# Replacements in a minibinder against a Paenibacillaceae acetyltransferase

The target is an acetyltransferase from Paenibacillaceae, or possibly one domain of it.

Target sequence: MNPLIIIGAGGQGREVAQCVQDINRIQDTWKLIGYVDDNEDIHGMKLNDIPVLGSLKWLTKEAIRDVYVVCAIGSSFVRRSTLDRIERTGLAPRYATIIHPTSVIAEDADISEGAIVCAHTIVSTNVKLDKHVIINYGASIGHDSTLRTCVTILPGARISGHVLLESGCDIGSNAVVIPMNTIGENTIVGAGAVVTRSLPPFCTAVGVPAKPIKYHNIIHNSR

Starting binder sequence: RELTEEEKEELFEFLAKKNREFYRKQGIPEYENMTDEELYQHNLEEVKEAMKGQKLEGYEFIKR

Nothing here rests on measurement: every structure and every outcome is a computed prediction.

## Step 1: F22W and I28Y

Suppose the starting design, our first reference, carries F22W and I28Y. Is it predicted to become a poorer binder?

Result: Yes, a poorer one in the prediction, so the reference stands.

Phe22, in the binder's first helix, lies against target Thr182, Gly184 and the loop from Ser198 to Pro201. Binder loop residue Ile28 only grazes target Ser198. The variant cannot be placed reliably. Tryptophan may be too large for the site, but either replacement could be responsible.

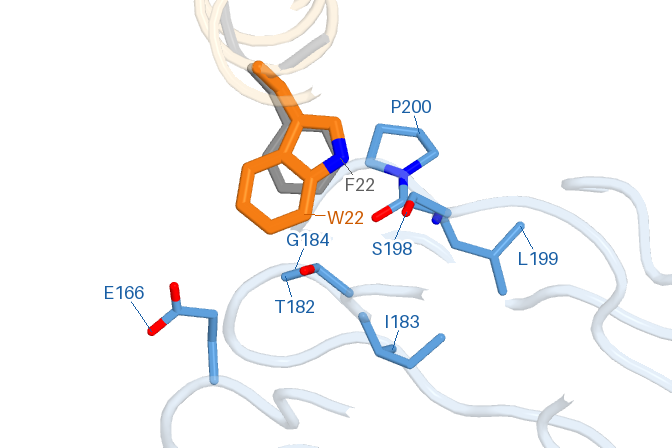
F22W is shown near target Thr182, Gly184 and Ser198 to Pro200, with the old side chain gray, the new one orange and target residues blue. Dashes in these pictures mark polar contacts in a single prediction; the text follows the consensus of the predictions, so the two can differ.

## Step 2: F22V

Does predicted binding survive F22V intact?

Result: No, it is expected to weaken, and Phe22 stays.

Valine is still hydrophobic, but it is short and branches close to the backbone. No dependable bound arrangement emerges, so we can only infer that it fails to span the surface the ring covers, from target Thr182 to Pro201.

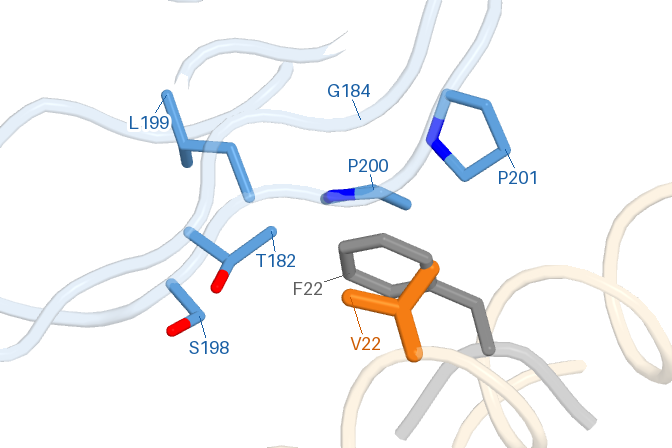
F22V is shown with target Thr182, Gly184 and Ser198 to Pro201.

## Step 3: N19I

Does N19I reduce the binder's predicted affinity for the target?

Result: No, computed affinity seems to increase, and this variant becomes the reference.

Asn19, in the binder's first helix, touches target Pro200 and hydrogen-bonds to target Tyr215. Isoleucine gives up the bond and rests against both rings, which suggests that nonpolar contact is worth more here.

The binder also shifts. Its Leu3 reaches target Ile219 and its Leu11 meets target Asn217 and Ile218, while its Leu15 leaves target Tyr215 and its Ala50 leaves target Pro212 and Ile213. Some of the gain may come from this repositioning.

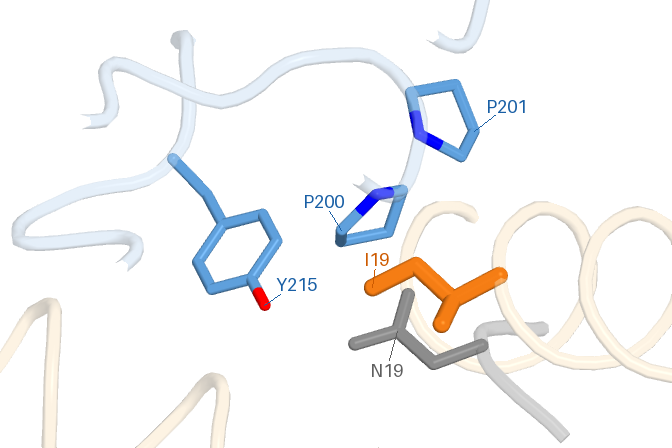
N19I is shown with target Pro200, Pro201 and Tyr215.

## Step 4: K63F

Claim: the K63F variant is a better predicted binder than the reference. Agree or disagree?

Result: Disagree; it is computed to be about equal and is not kept.

Lys63, in the binder's tail, lies against target His220 and Asn221. Phenylalanine finds no lasting partner there, although binder Phe14 gains contact with target Phe202. The lysine's contacts appear dispensable.

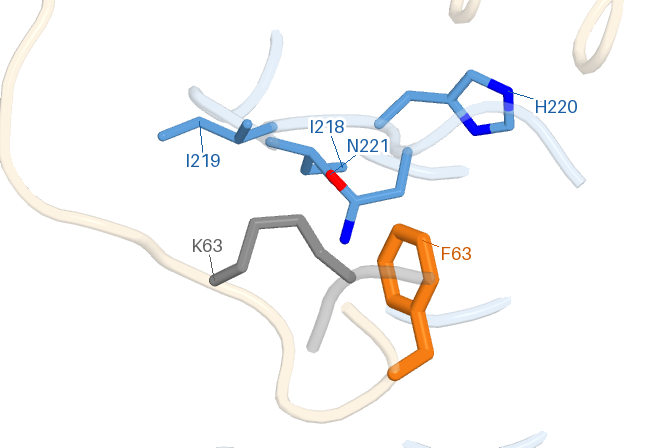
K63F is shown with target Ile218, Ile219, His220 and Asn221.

## Step 5: V47L

How should we evaluate V47L: a better, worse or equivalent predicted binder?

Result: A far worse binder by prediction, so Val47 stays.

Val47, in the binder's second helix, sits against target Tyr215. Leucine adds just one carbon and moves the branch outward, yet the modelled complex becomes uncertain. The likely lesson is that shape matters beside this ring, even between similarly hydrophobic side chains.

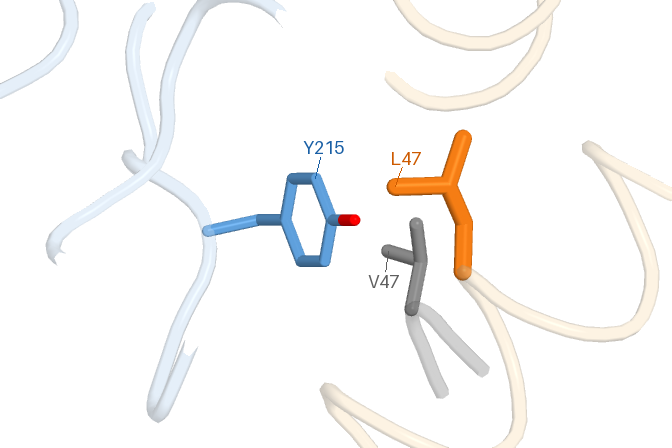
V47L is shown beside target Tyr215.

## Step 6: F22I and Q26H

Suppose F22I and Q26H are both present. Should we expect a poorer binder?

Result: Yes, a far poorer one is predicted, and both are dropped.

The pair removes the binder's Phe22 ring along with Gln26, one helical turn away, which touches and hydrogen-bonds to target Thr182. There is no trustworthy structure to inspect. Step 2 makes the lost ring a plausible cause, but the histidine's share is unknown.

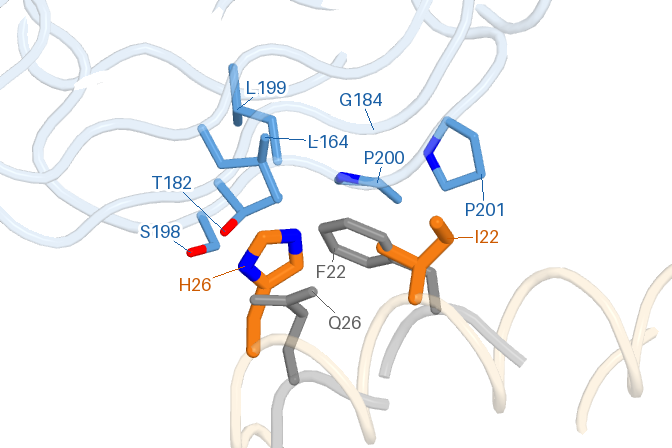
F22I and Q26H are laid onto the earlier design's pose, near target Leu164, Thr182, Gly184 and Ser198 to Pro201.

## Step 7: F22Y

Does modelled binding come through F22Y intact?

Result: No, predicted binding weakens greatly, and the reference is unchanged.

Tyrosine keeps the ring and adds only a hydroxyl, but the binder loses its well-defined placement. Perhaps that group finds neither room nor a hydrogen-bond partner near target Gly184 and Pro201. Together, the variants at binder position 22 suggest a site closely matched to phenylalanine.

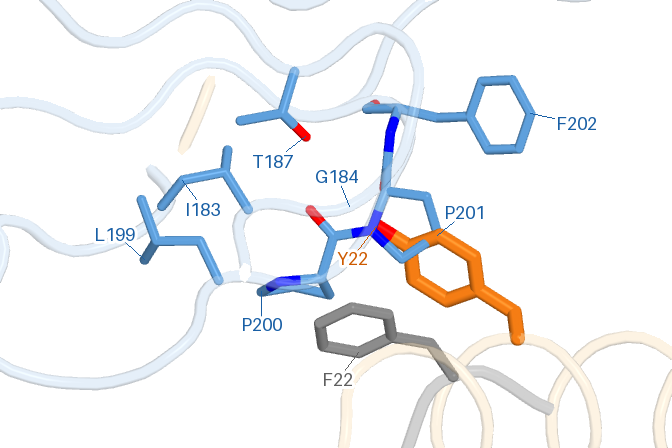
F22Y is laid onto the earlier design's pose, near target Ile183, Gly184, Thr187 and Leu199 to Phe202.

## Step 8: F61I

Does F61I lower the computed affinity?

Result: No, predicted affinity seems steady, and the reference keeps Phe61.

In the binder's tail, Phe61 contacts target Phe77, His216 and Ile218. Isoleucine makes no persistent contact with the target, at no evident cost. A contact can appear in a structure while seeming to contribute little.

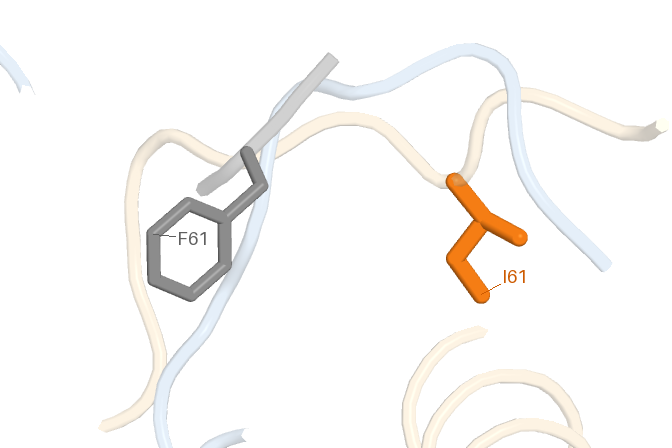
F61I is shown with the old binder laid onto the new pose and no target residue close enough to be drawn.

## Step 9: F61V

Claim: F61V improves on the reference's predicted binding. Agree or disagree?

Result: Disagree; the two are modelled as about equal, so the replacement is left behind.

Valine retains the contact with target Ile218, and its backbone hydrogen-bonds to that of target Ile219. Binder Phe14 also meets target Phe202. These gains may offset the missing ring, though step 8 suggests there is little to offset.

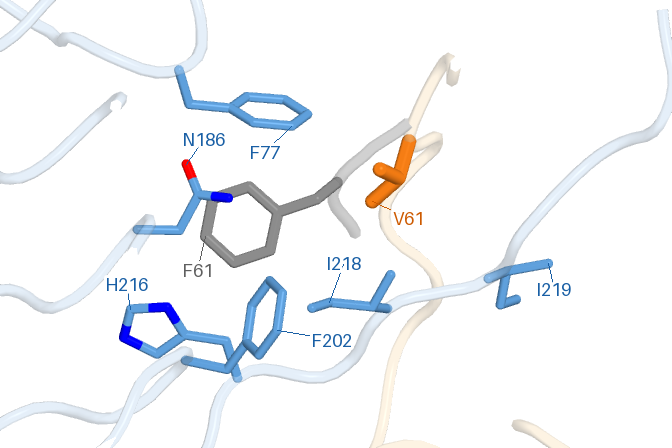
F61V is shown with target residues including Phe77, His216, Ile218 and Ile219.

## Step 10: A50V

Evaluate A50V: is the predicted binder better, worse or equivalent?

Result: A far better binder, as computed. It becomes the reference, carrying N19I and A50V.

Ala50, in the binder's second helix, touches only target Tyr215. Valine's two extra methyl groups extend the contact along the target strand to Ile213 and Lys214, probably filling space that alanine leaves empty.

The binder's first helix adjusts too. Its Leu15 regains target Tyr215, and its Glu10 and Leu11 take over from binder Leu3 against target Ile219.

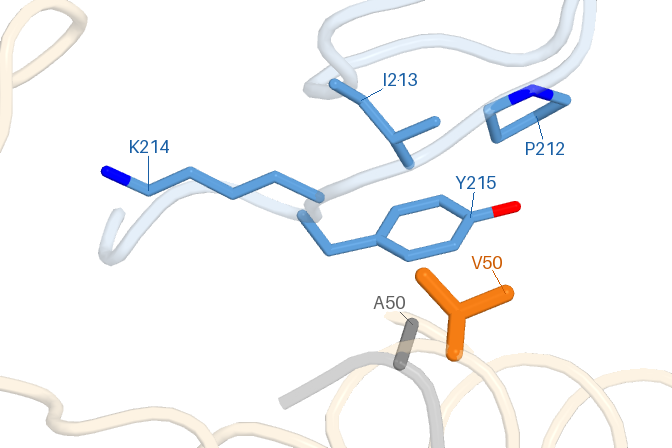
A50V is shown with target Pro212, Ile213, Lys214 and Tyr215.

## Step 11: L11H and E30M

Suppose the reference takes on L11H and E30M. Does it become a poorer binder in the prediction?

Result: Yes, it is predicted to be much poorer, and neither is kept.

Leu11, in the binder's first helix, lies against target Asn217 and Ile219, while binder loop residue Glu30 forms a salt bridge with target Arg197. Histidine puts a polar ring in place of an aliphatic group, and methionine removes the charge. The variant has no reliable docked position, and either change could account for that.

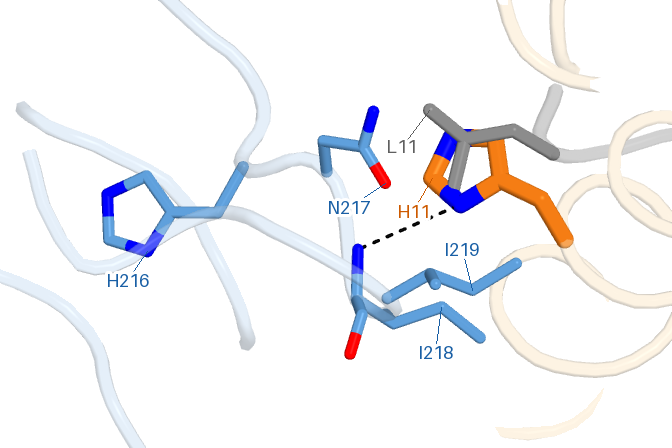
L11H is shown with target His216, Asn217, Ile218 and Ile219.

## Step 12: F14D and M51L

Does predicted binding survive F14D together with M51L?

Result: No, it is computed to weaken sharply, so the reference holds.

Phe14, in the binder's first helix, contacts target Ile218, and Met51, in its second, contacts target Lys214 and Tyr215. Aspartate would bring charge to a nonpolar neighbour, while branched leucine may not follow the strand as flexible methionine does. Both explanations remain guesses, since the replacements come together and yield no convincing complex.

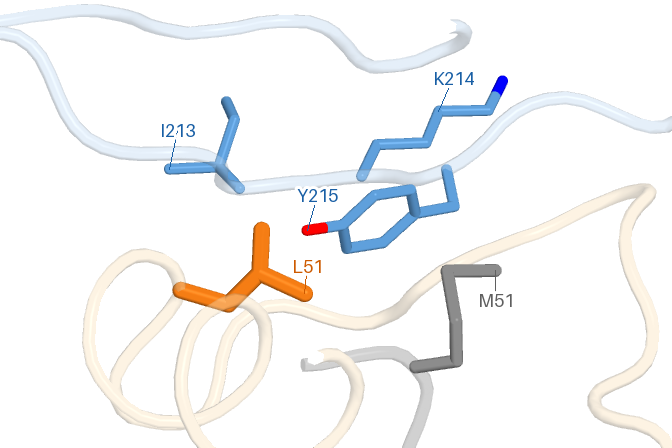
M51L is laid onto the earlier design's pose, beside target Ile213, Lys214 and Tyr215.

## Step 13: Q26I and G58A

Do Q26I and G58A reduce the binder's modelled affinity?

Result: No, predicted affinity seems to rise, and both enter the reference.

Binder Ile26 loses glutamine's hydrogen bond to target Thr182 but still rests against that residue, whose methyl group may suit a nonpolar partner. Binder Phe22 gains target Ile183, and binder Glu10 leaves target Ile219.

Binder loop position 58 only brushes target Asn217, as either glycine or alanine. Alanine could still matter by stiffening the loop, so the credit belongs to the pair.

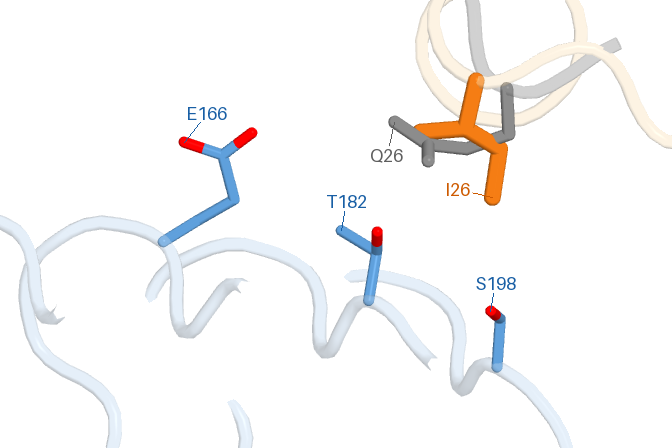
Q26I is shown with target Glu166, Thr182 and Ser198.

## Step 14: F61E

Claim: the F61E variant is expected to bind better than the reference. Agree or disagree?

Result: Disagree; predicted binding is about the same, and the replacement is not adopted.

Binder Phe61 now contacts only target Phe77. Glutamate instead skims the end of the target chain, Asn221 to Arg223. With aliphatic and charged replacements alike making little difference, this position seems to carry little of the interface.

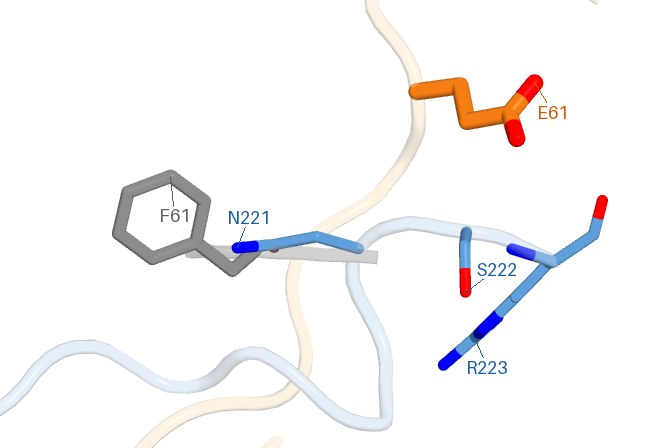
F61E is shown with the old binder laid onto the new pose, near target Asn221, Ser222 and Arg223.

## Step 15: I19H

How does I19H rate in the prediction: better binder, worse binder or equivalent?

Result: A worse predicted binder, so Ile19 stays.

Histidine keeps isoleucine's contacts with target Pro200, Pro201 and Tyr215 and adds a hydrogen bond to the Pro201 backbone. Binder Tyr23 gains target Pro200 and binder Ile62 gains target Ile188, but binder Leu15 loses target Ile218 and binder Phe22 loses target Ile183.

Asparagine and histidine both form hydrogen bonds here, and both fare worse than isoleucine. Taking a polar group out of water may cost more than the bond repays.

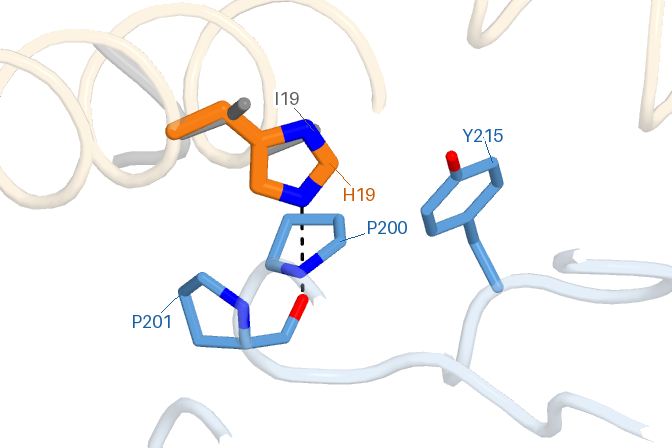
I19H is shown with target Pro200, Pro201 and Tyr215.

## Step 16: E10D and Y23F

Suppose E10D and Y23F are introduced. Is a poorer binder expected?

Result: No, it is predicted to be about as good as before, and the reference remains.

Both lie in the binder's first helix. Glu10 has no stable target partner, and aspartate only grazes target Ile219. The binder's ring at position 23 hardly reaches target Pro200, with or without its hydroxyl. These conservative changes at the margin seem to matter little.

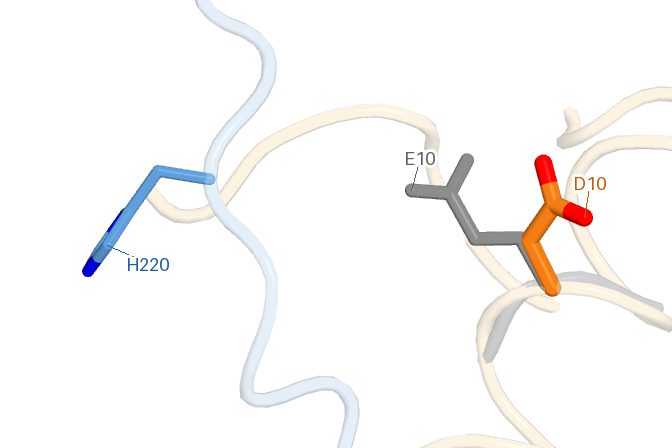
E10D is shown near target His220.

## Step 17: L15V

Does L15V reduce predicted affinity for the target?

Result: Yes, computed affinity seems to fall steeply, and Leu15 is retained.

From the binder's first helix, Leu15 reaches target Phe202, Tyr215 and Ile218. The shorter valine keeps only Tyr215. The binder shifts, parting its Leu11 from target Asn217, its Phe22 from target Ile183 and its Met51 from target Lys214. Leucine's reach probably helps seat both helices.

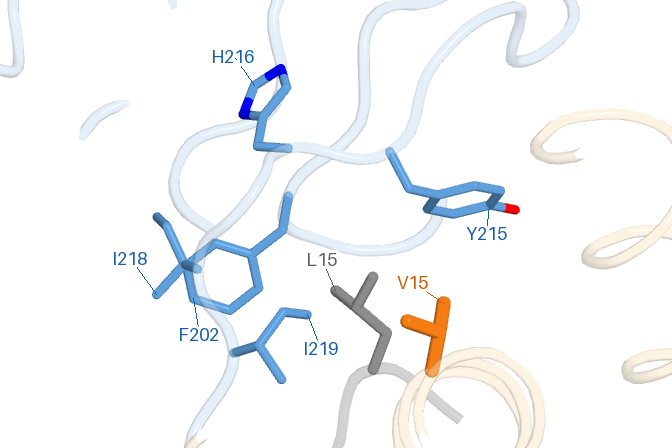
L15V is shown with target Phe202, Tyr215, His216, Ile218 and Ile219.

## What this target wants from a binder

The best design carries N19I, Q26I, A50V and G58A. It is predicted to bind far better than the start, and its interface is modelled with confidence.

Final binder sequence: RELTEEEKEELFEFLAKKIREFYRKIGIPEYENMTDEELYQHNLEEVKEVMKGQKLEAYEFIKR

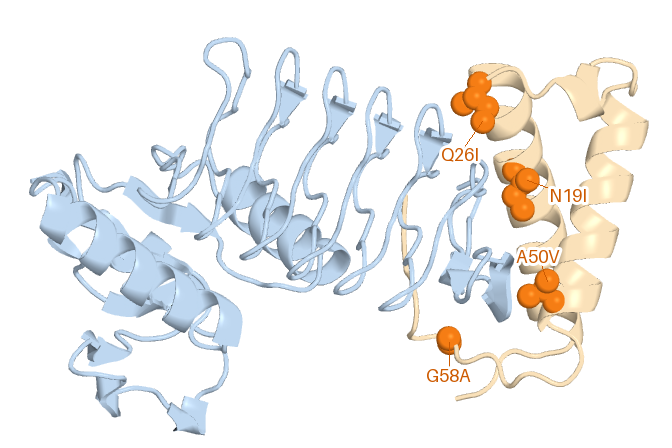
The whole final complex is shown with the target pale blue, the binder pale orange and the side chains that differ from the start as orange spheres.

The predictions favor closely fitted nonpolar side chains around target Tyr215, its strand and the nearby Pro200 to Phe202 loop. On the binder, that means leucine at 15 for reach, isoleucine at 19 against the rings, and valine at both 47 and 50. Binder position 22 does best as phenylalanine, spanning target Thr182 to Gly184 and Leu199 to Pro201.

Paired replacements give less direct support for binder Ile26 with Ala58, and for keeping Leu11, Phe14, Glu30 and Met51. The final model also has salt bridges from binder Lys25 to target Glu166 and binder Glu30 to target Arg197, and a hydrogen bond from binder Gln54 to the backbone of target Ile213, none tested alone. Binder positions 10, 23, 61 and 63 tolerate the replacements tried without benefiting.

The predictions disfavor polar side chains at binder position 19, even ones that hydrogen-bond, as well as a shorter side chain at 15, a longer one at 47, and every substitute tried for Phe22. At the center of this interface, they favor hydrophobic residues only when size and shape also fit.